Biochemist: The target is an Lrp/AsnC family transcriptional regulator from Myxococcia, possibly just one domain of it.

Target sequence: MTGAYVLINCSAGKTAEVVRALRRQGLREVRAVAGIYDIVAYVEARTPSQIGDLVVRKIQSLDGIERTMTMVSVRL

Starting nanobody, numbered sequentially along the chain: QVQLVESGGGLVQAGGSLRLSCAASGFDVFYQNMGWYRQAPGKEREFVAAIADLSGSTYYADSVKGRFTISRDNAKNTVYLQMNSLKPEDTAVYYCAVAFVYDTDPRTEYDYWGQGTQVTVSS

Folding the sequences together gives this model.
């Protein structure tokens, strides 16, 4: 099982709509933030390659998202 | 928060039909792998059917292929199991389940389970 943090930038005025859409998808850890990004989400997938598939299929497909950055978590 | 509420179970004669419903709340069923499992007395819980996130591709255990159909209604946020040509060996508690850990194989481990609904098939 692989976890990742996804940092999201939204089109102007779209942050609340995107947060709601992510939560409707079942993403349980979604936060609007202040800074150079608008949203931080935490996601989990069975494998590291499936994190990328999840981001493309379920996150980047949402209206109002301009870009994403994925940080795969590692166990130390 | 997240809830799965199964209904539609009951007593039916062999050869009969039942439709199970799983009403979901706290997430949209369209975005998650959803499944039906069953557990007969003295047996381990076993896979019955699954419907994949987004695409809606369906998967079945060999023992139920051709007799059972999984479907979903996104507007009602509900997953169904249509059970036809029921046999006494189909007698079990049927559980709806959802997977929040992303997996491209919808027959993987599930994270959250409903309370179950009893199906009893008499000869």
């Amino acid at each position: 099982m692989t976890g990742a943090y996804v940092l999201i930038n939204c089109s102007a005025g779209k942050t609340a709509e995107v947060v709601r859409a992510l939560r409707r998808q079942g993403l349980r850890e979604v936060r609007a933030v202040a800074g150079i990004y608008d949203i931080v989400a935490y996601v989990e997938a069975r494998t590291p390659s499936q994190i990328g598939d999840l981001v493309v299929r379920k996150i980047q497909s949402l209206d109002g998202i301009e870009r994403t950055m994925t940080m795969v978590s590692v166990r130390l | 928060q997240v809830q799965l509420v199964e209904s539609g179970g009951g007593l039916v004669q062999a050869g009969g039909s039942l439709r199970l419903s799983c009403a979901a709340s706290g997430f949209d069923v369209f975005y998650q792998n959803m499944g039906w499992y069953r557990q007969a007395p003295g047996k381990e819980r076993e896979f019955v059917a699954a419907i994949a996130d987004l695409s809606g591709s369906t998967y079945y255990a060999d023992s139920v292929k051709g007799r059972f159909t999984i479907s979903r209604d996104n507007a009602k946020n509900t997953v169904y199991l249509q059970m036809n040509s029921l046999k006494p060996e189909d007698t079990a508690v049927y559980y709806c389940a959802v997977a929040f850990v992303y997996d491209t194989d919808p027959r993987t481990e599930y994270d959250y389970w409903g309370q179950g609904t009893q199906v009893t098939v008499s000869s």

Structural biologist: Every structure and every effect on binding here comes from computation, not experiment.

Biochemist: Does the nanobody mutation pair F27->W + Y102->F leave predicted binding unchanged?

Structural biologist: No, it drops sharply, and the complex cannot be modelled reliably. Originally, F27 in CDR1 only grazes target R24 and G26. Y102 in CDR3 pairs its backbone with target E44 and R46, nestles among target A45, Q50, D53, L54 and K58, and hydrogen-bonds to target D53 and R57. Either mutation could be responsible.

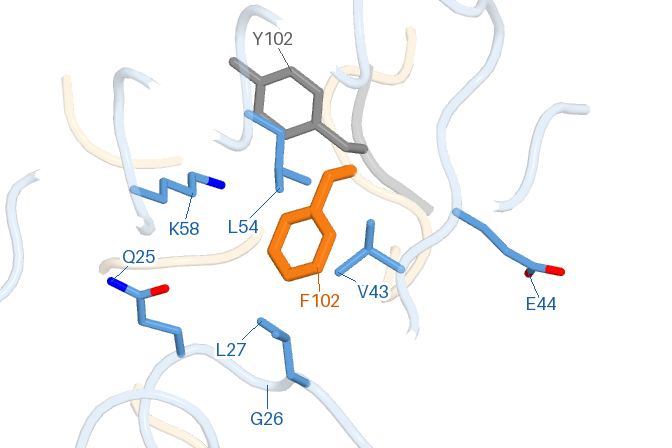
Y102->F near target Q25, E44, L54 and K58, with the old side chain gray, the new one orange and target residues blue. Throughout, dashed lines are the polar contacts of just the one model drawn; the text counts only contacts that most of the models share.

Biochemist: Against the baseline, still the starting sequence, does F27->L improve binding?

Structural biologist: No, predicted binding declines, and the placement becomes uncertain. The phenylalanine's faint contacts don't explain that; perhaps its ring supports the shape of CDR1.

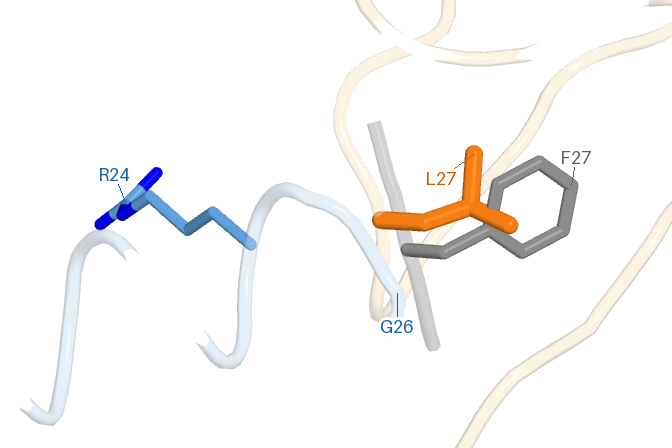
F27->L beside target R24 and G26.

Biochemist: Does Y102->W make a weaker binder?

Structural biologist: Yes, a much weaker one in the prediction, with no dependable binding mode. Tryptophan is aromatic too, but it is bulkier and lacks the hydroxyl, so it probably fits the tyrosine's polar surroundings poorly.

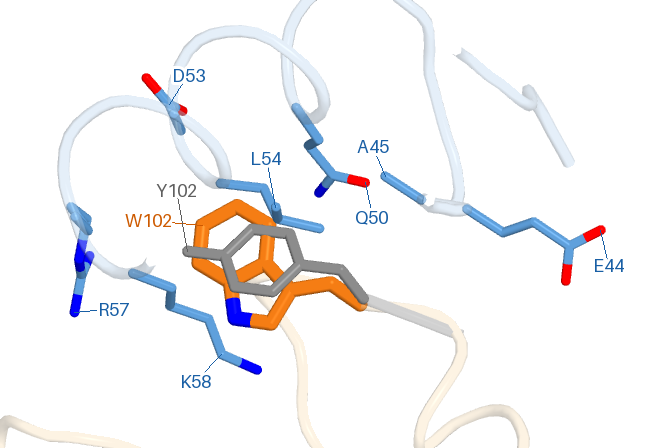
Y102->W among target Q50, D53, L54, R57 and K58.

Biochemist: Is binding unchanged with S55->W?

Structural biologist: No, it is predicted to fall steeply, and the docking is unresolved. This CDR2 serine has no lasting target contact, so no lost interaction accounts for it. A large ring might disturb the loop.

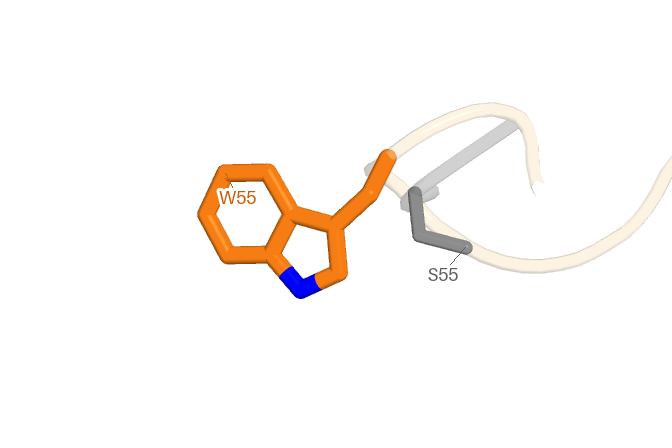
S55->W overlaid on the earlier design's pose, with no target residue close enough to draw.

Biochemist: Does Y102->F alone improve on the baseline?

Structural biologist: No, computed binding declines, with no trustworthy arrangement. Only the hydroxyl is removed, which suggests that its hydrogen bonding around target D53 and R57 matters. The earlier pair fares worse still, so F27->W probably adds its own cost.

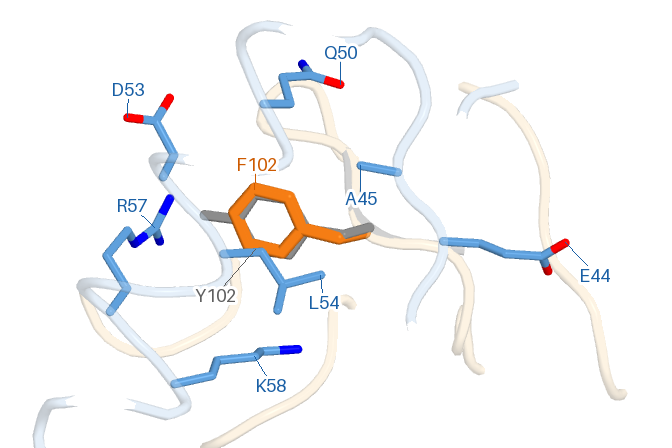
Y102->F with target D53, L54, R57 and K58.

Biochemist: Does the nanobody's L54->D weaken binding?

Structural biologist: Yes, it is predicted to be weaker, and its position is unclear. The CDR2 leucine rests against target R57. Aspartate might seem a natural partner for arginine, but nonpolar contact with that long side chain may be worth more than another charge.

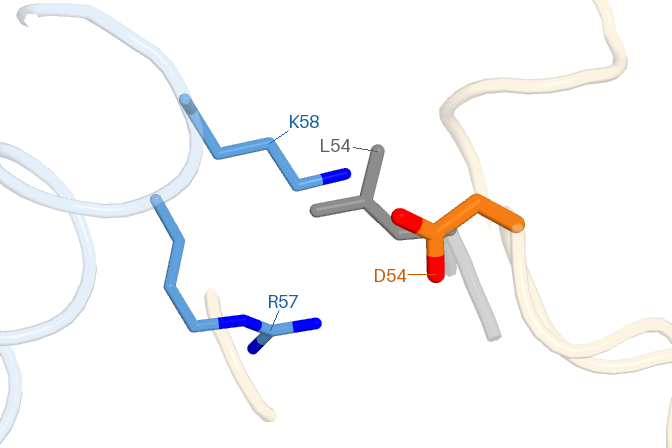
Nanobody L54->D beside target R57 and K58.

Biochemist: Does D53->L + Y102->D in the nanobody leave binding where it is?

Structural biologist: No, predicted binding goes far down, without a credible complex. Nanobody D53 forms salt bridges with target R57 and K58, which leucine cannot do. Aspartate at 102 gives up the ring and could repel target D53. The two effects cannot be separated.

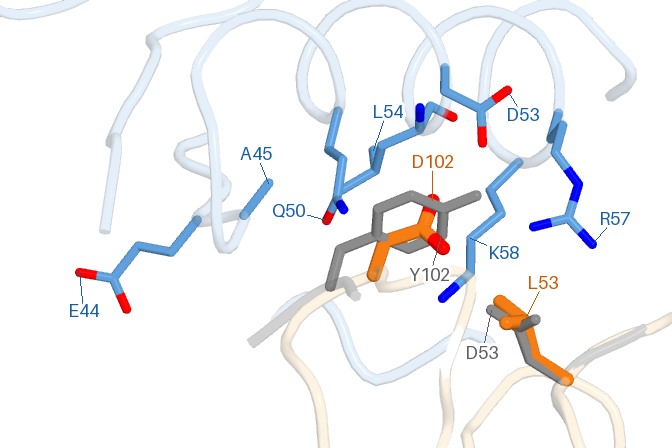
Nanobody D53->L + Y102->D overlaid on the earlier design's pose, near target D53, R57 and K58.

Biochemist: Is Y31->G + D103->F an improvement on the baseline?

Structural biologist: No, modelled binding declines greatly, and no placement is convincing. Y31 in CDR1 lies against target Q25 and has a backbone hydrogen bond involving target K58. D103 in CDR3 makes a salt bridge with target R46 and a hydrogen bond to target Q50. Losing either the ring or the charge could be costly.

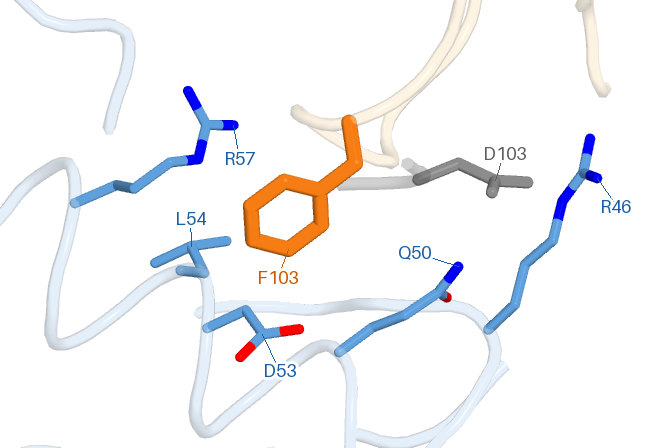
D103->F near target R46 and Q50.

Biochemist: Does T108->G give a weaker binder?

Structural biologist: Not weaker; stronger, in fact, by prediction, so it becomes the baseline. The CDR3 threonine just brushes target R46, glycine makes no persistent contact, and nanobody F100 loses its packing against target G26. The contacts don't explain the gain, though glycine may let the loop settle more comfortably.

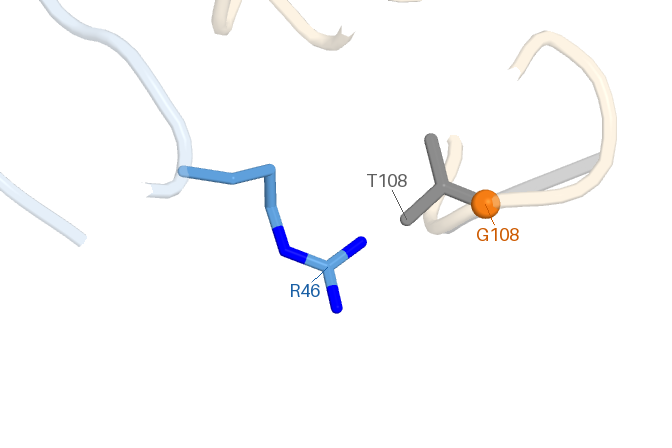
T108->G near target R46.

Biochemist: On that new baseline, does nanobody D53->Y leave binding unchanged?

Structural biologist: No, predicted binding drops a long way, and the docking becomes unreliable. Tyrosine cannot replace the aspartate's salt bridges to target R57 and K58. With this mutation isolated, the likely lesson is that this basic patch favors a small, negatively charged partner at 53.

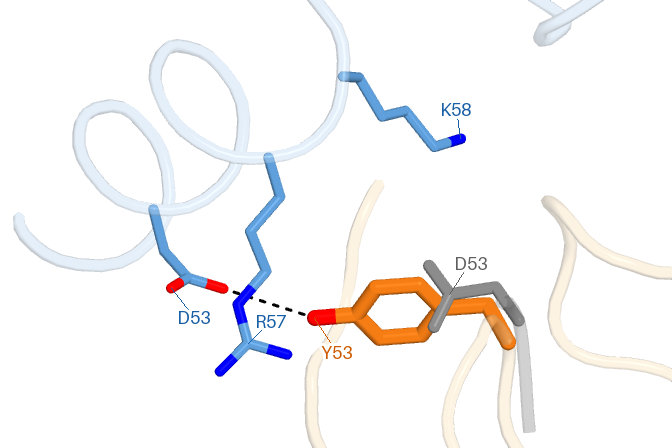
Nanobody D53->Y by target D53, R57 and K58.

Biochemist: Does Q32->L improve binding over the baseline?

Structural biologist: Yes, predicted binding improves greatly, and the mutation is kept. The CDR1 glutamine hydrogen-bonds to the backbone of target Q25, whereas leucine only skims target Q25, G26 and K58. Meanwhile, nanobody F100 regains target G26 and also reaches target R28. Leucine may help by seating that ring and by being easier to shield from water than an amide.

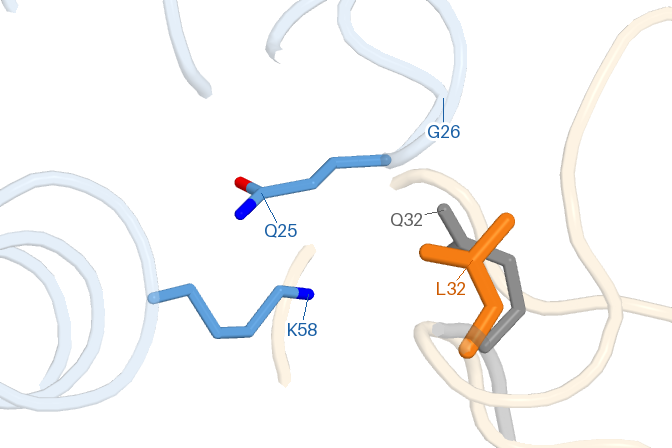
Q32->L near target Q25, G26 and K58.

Biochemist: Is binding weaker with L32->A + F100->W?

Structural biologist: Yes, far weaker in the model. Alanine loses the leucine's light contacts, and tryptophan at 100 keeps target G26 but not target R28. Nanobody D103 picks up a hydrogen bond to target Q50, evidently not enough. Leucine and phenylalanine seem to fit this patch better, but neither mutation can be blamed individually.

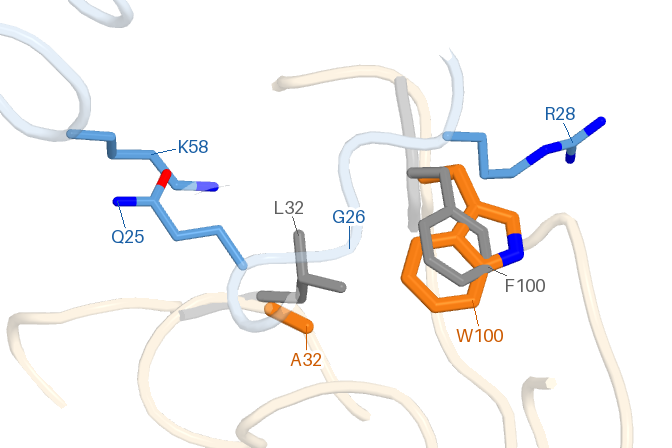
L32->A + F100->W with target Q25, G26, R28 and K58.

Biochemist: Does binding stay the same with F27->W + D28->R in the nanobody?

Structural biologist: No, it is computed to go down heavily, with no settled orientation. D28 in CDR1 holds target R24 through a backbone hydrogen bond, packing and a salt bridge. Arginine would put like charges together there. However, F27, which lightly meets target R23, R24 and G26, also changes and may share the blame.

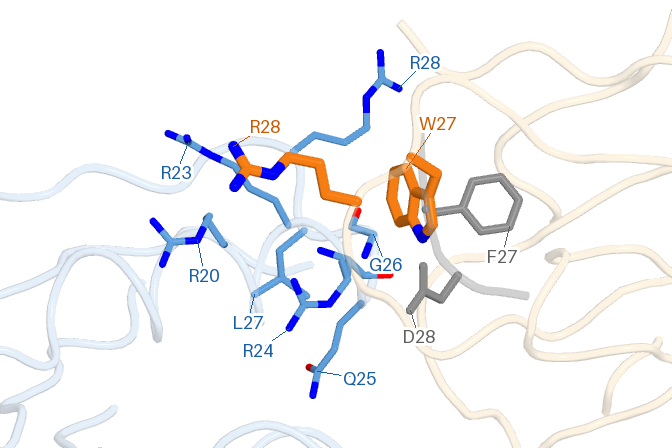
Nanobody F27->W + D28->R overlaid on the earlier design's pose, near target R23, R24 and G26.

Biochemist: Does D103->L do better than the baseline?

Structural biologist: No, predicted binding declines markedly. The aspartate's salt bridge and packing with target R46 disappear, and leucine finds no stable partner. Nanobody V101 also loses target E44, and Y102 loses its backbone hydrogen bond to target R46. The charge pair appears to hold this whole stretch of CDR3 in place.

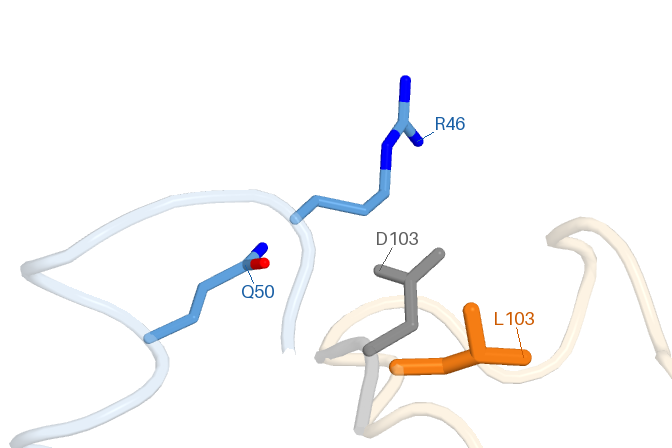
D103->L beside target R46 and Q50.

Biochemist: Does Y31->Q + D103->P weaken the binder?

Structural biologist: Yes, it is expected to be much weaker, and the complex is poorly defined. Glutamine removes the ring next to target Q25, while proline removes the charge facing target R46 and constrains the backbone. The previous design suggests that losing D103 could suffice, so this says little about position 31.

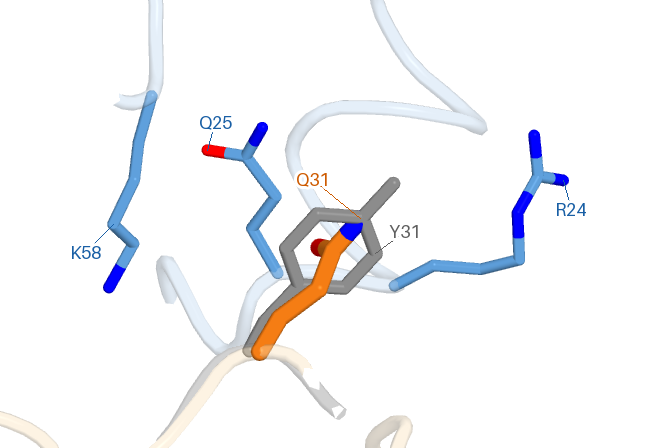
Y31->Q overlaid on the earlier design's pose, near target R24, Q25 and K58.

Biochemist: Does Y31->W + T104->V leave binding unchanged?

Structural biologist: No, predicted binding goes up, and both mutations join the baseline. Tryptophan keeps the tyrosine's contact with target Q25 and the backbone hydrogen bond with target K58, and adds packing against target K58 and L62. Valine in CDR3, like threonine, sits against target Q50, with a backbone hydrogen bond in place of the earlier one. Nanobody L54 gains contact with target K58, while F100 loses target R28. The broader ring plausibly covers more nonpolar surface, but the credit belongs to the pair.

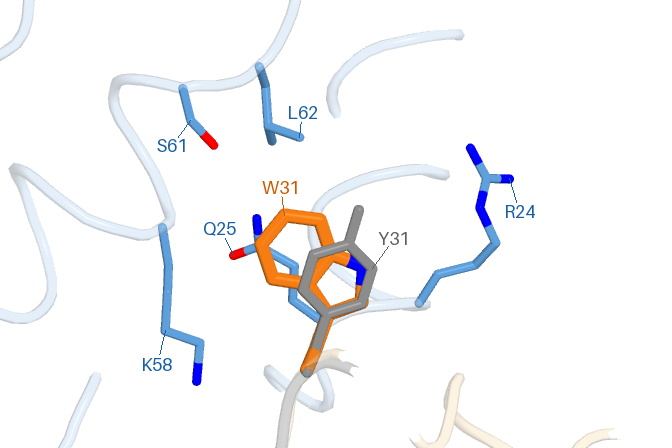
Y31->W among target Q25, K58, S61 and L62.

Biochemist: Compared with this baseline, does Y102->T improve binding?

Structural biologist: No, predicted binding falls drastically, and the binding mode is indeterminate. Threonine has a hydroxyl, but is probably too short to reach target D53 and R57 or fill the space beside target A45 and L54.

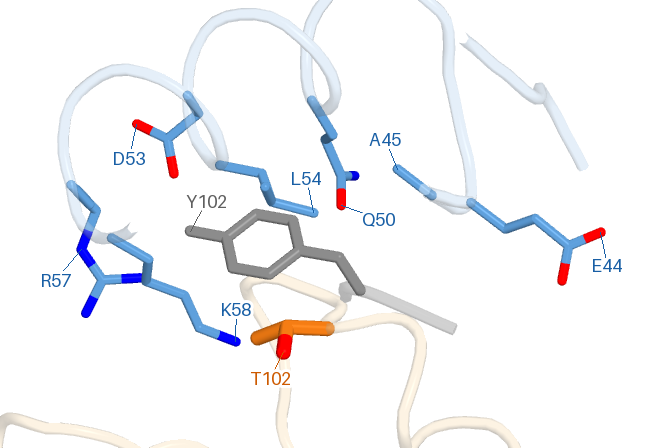
Y102->T overlaid on the earlier design's pose, near target A45, D53, L54 and R57.

Biochemist: Does Y102->W make a weaker binder in this background?

Structural biologist: Yes, weaker by prediction, although this time the complex is well defined. Tryptophan keeps the backbone pairing with target E44 and R46 and much of the packing, now against target R57 instead of K58. The hydrogen bonds to target D53 and R57 vanish. Nanobody D53 gains a salt bridge to target K58, while nanobody L54 loses that lysine. Position 102 seems to need ring and hydroxyl together.

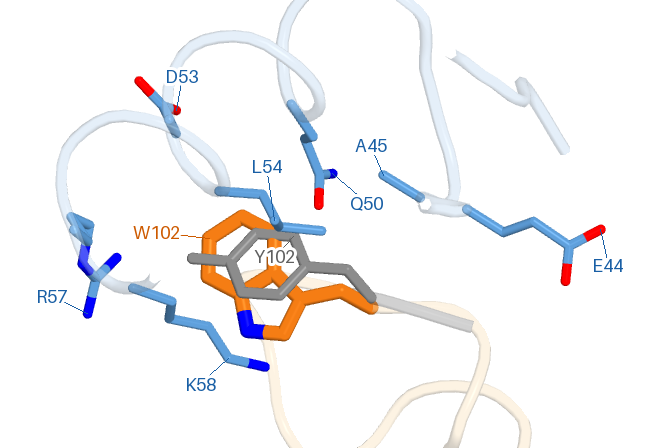
Y102->W with target E44, A45, D53, L54, R57 and K58.

Biochemist: Which design is best overall?

Structural biologist: The one carrying Y31->W + Q32->L + T104->V + T108->G. It is predicted to bind far better than the start, with a confidently modelled interface.

Its sequence is: QVQLVESGGGLVQAGGSLRLSCAASGFDVFWLNMGWYRQAPGKEREFVAAIADLSGSTYYADSVKGRFTISRDNAKNTVYLQMNSLKPEDTAVYYCAVAFVYDVDPRGEYDYWGQGTQVTVSS

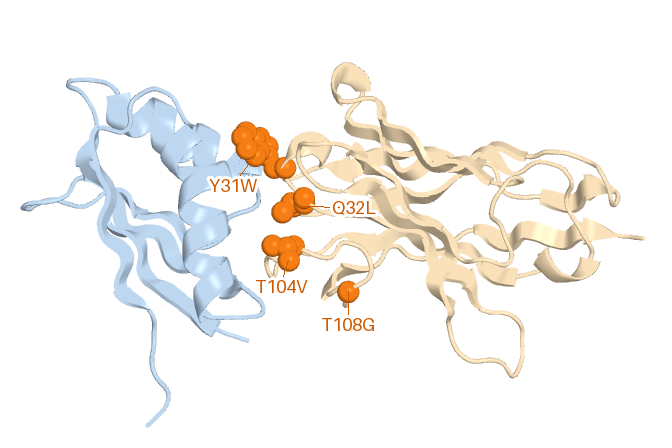
The whole final complex, with the target pale blue, the nanobody pale orange and side chains that differ from the start as orange spheres.

Biochemist: What does this target want from a binder?

Structural biologist: The predictions favor a CDR3 anchored by tyrosine at 102, pairing its backbone with target E44 and R46 and hydrogen-bonding to target D53 and R57. Beside it, nanobody V101 covers target M1 and E44 through R46. They also favor acidic side chains opposite the target's arginines: nanobody D28 for R24, D53 for R57, and D103 and E109 for R46.

Around these, nonpolar nanobody residues suit the surface: W31 against target Q25, K58 and L62, L54 against target K58, F100 over target G26, and V104 against target Q50. Leucine at 32 and glycine at 108 are favored despite little direct contact.

The predictions argue against replacing Y102, even with another aromatic, removing the charge at nanobody 53 or 103, or putting aspartate at nanobody 54. Sparse contact is no guarantee of tolerance either, as F27->L and S55->W suggest.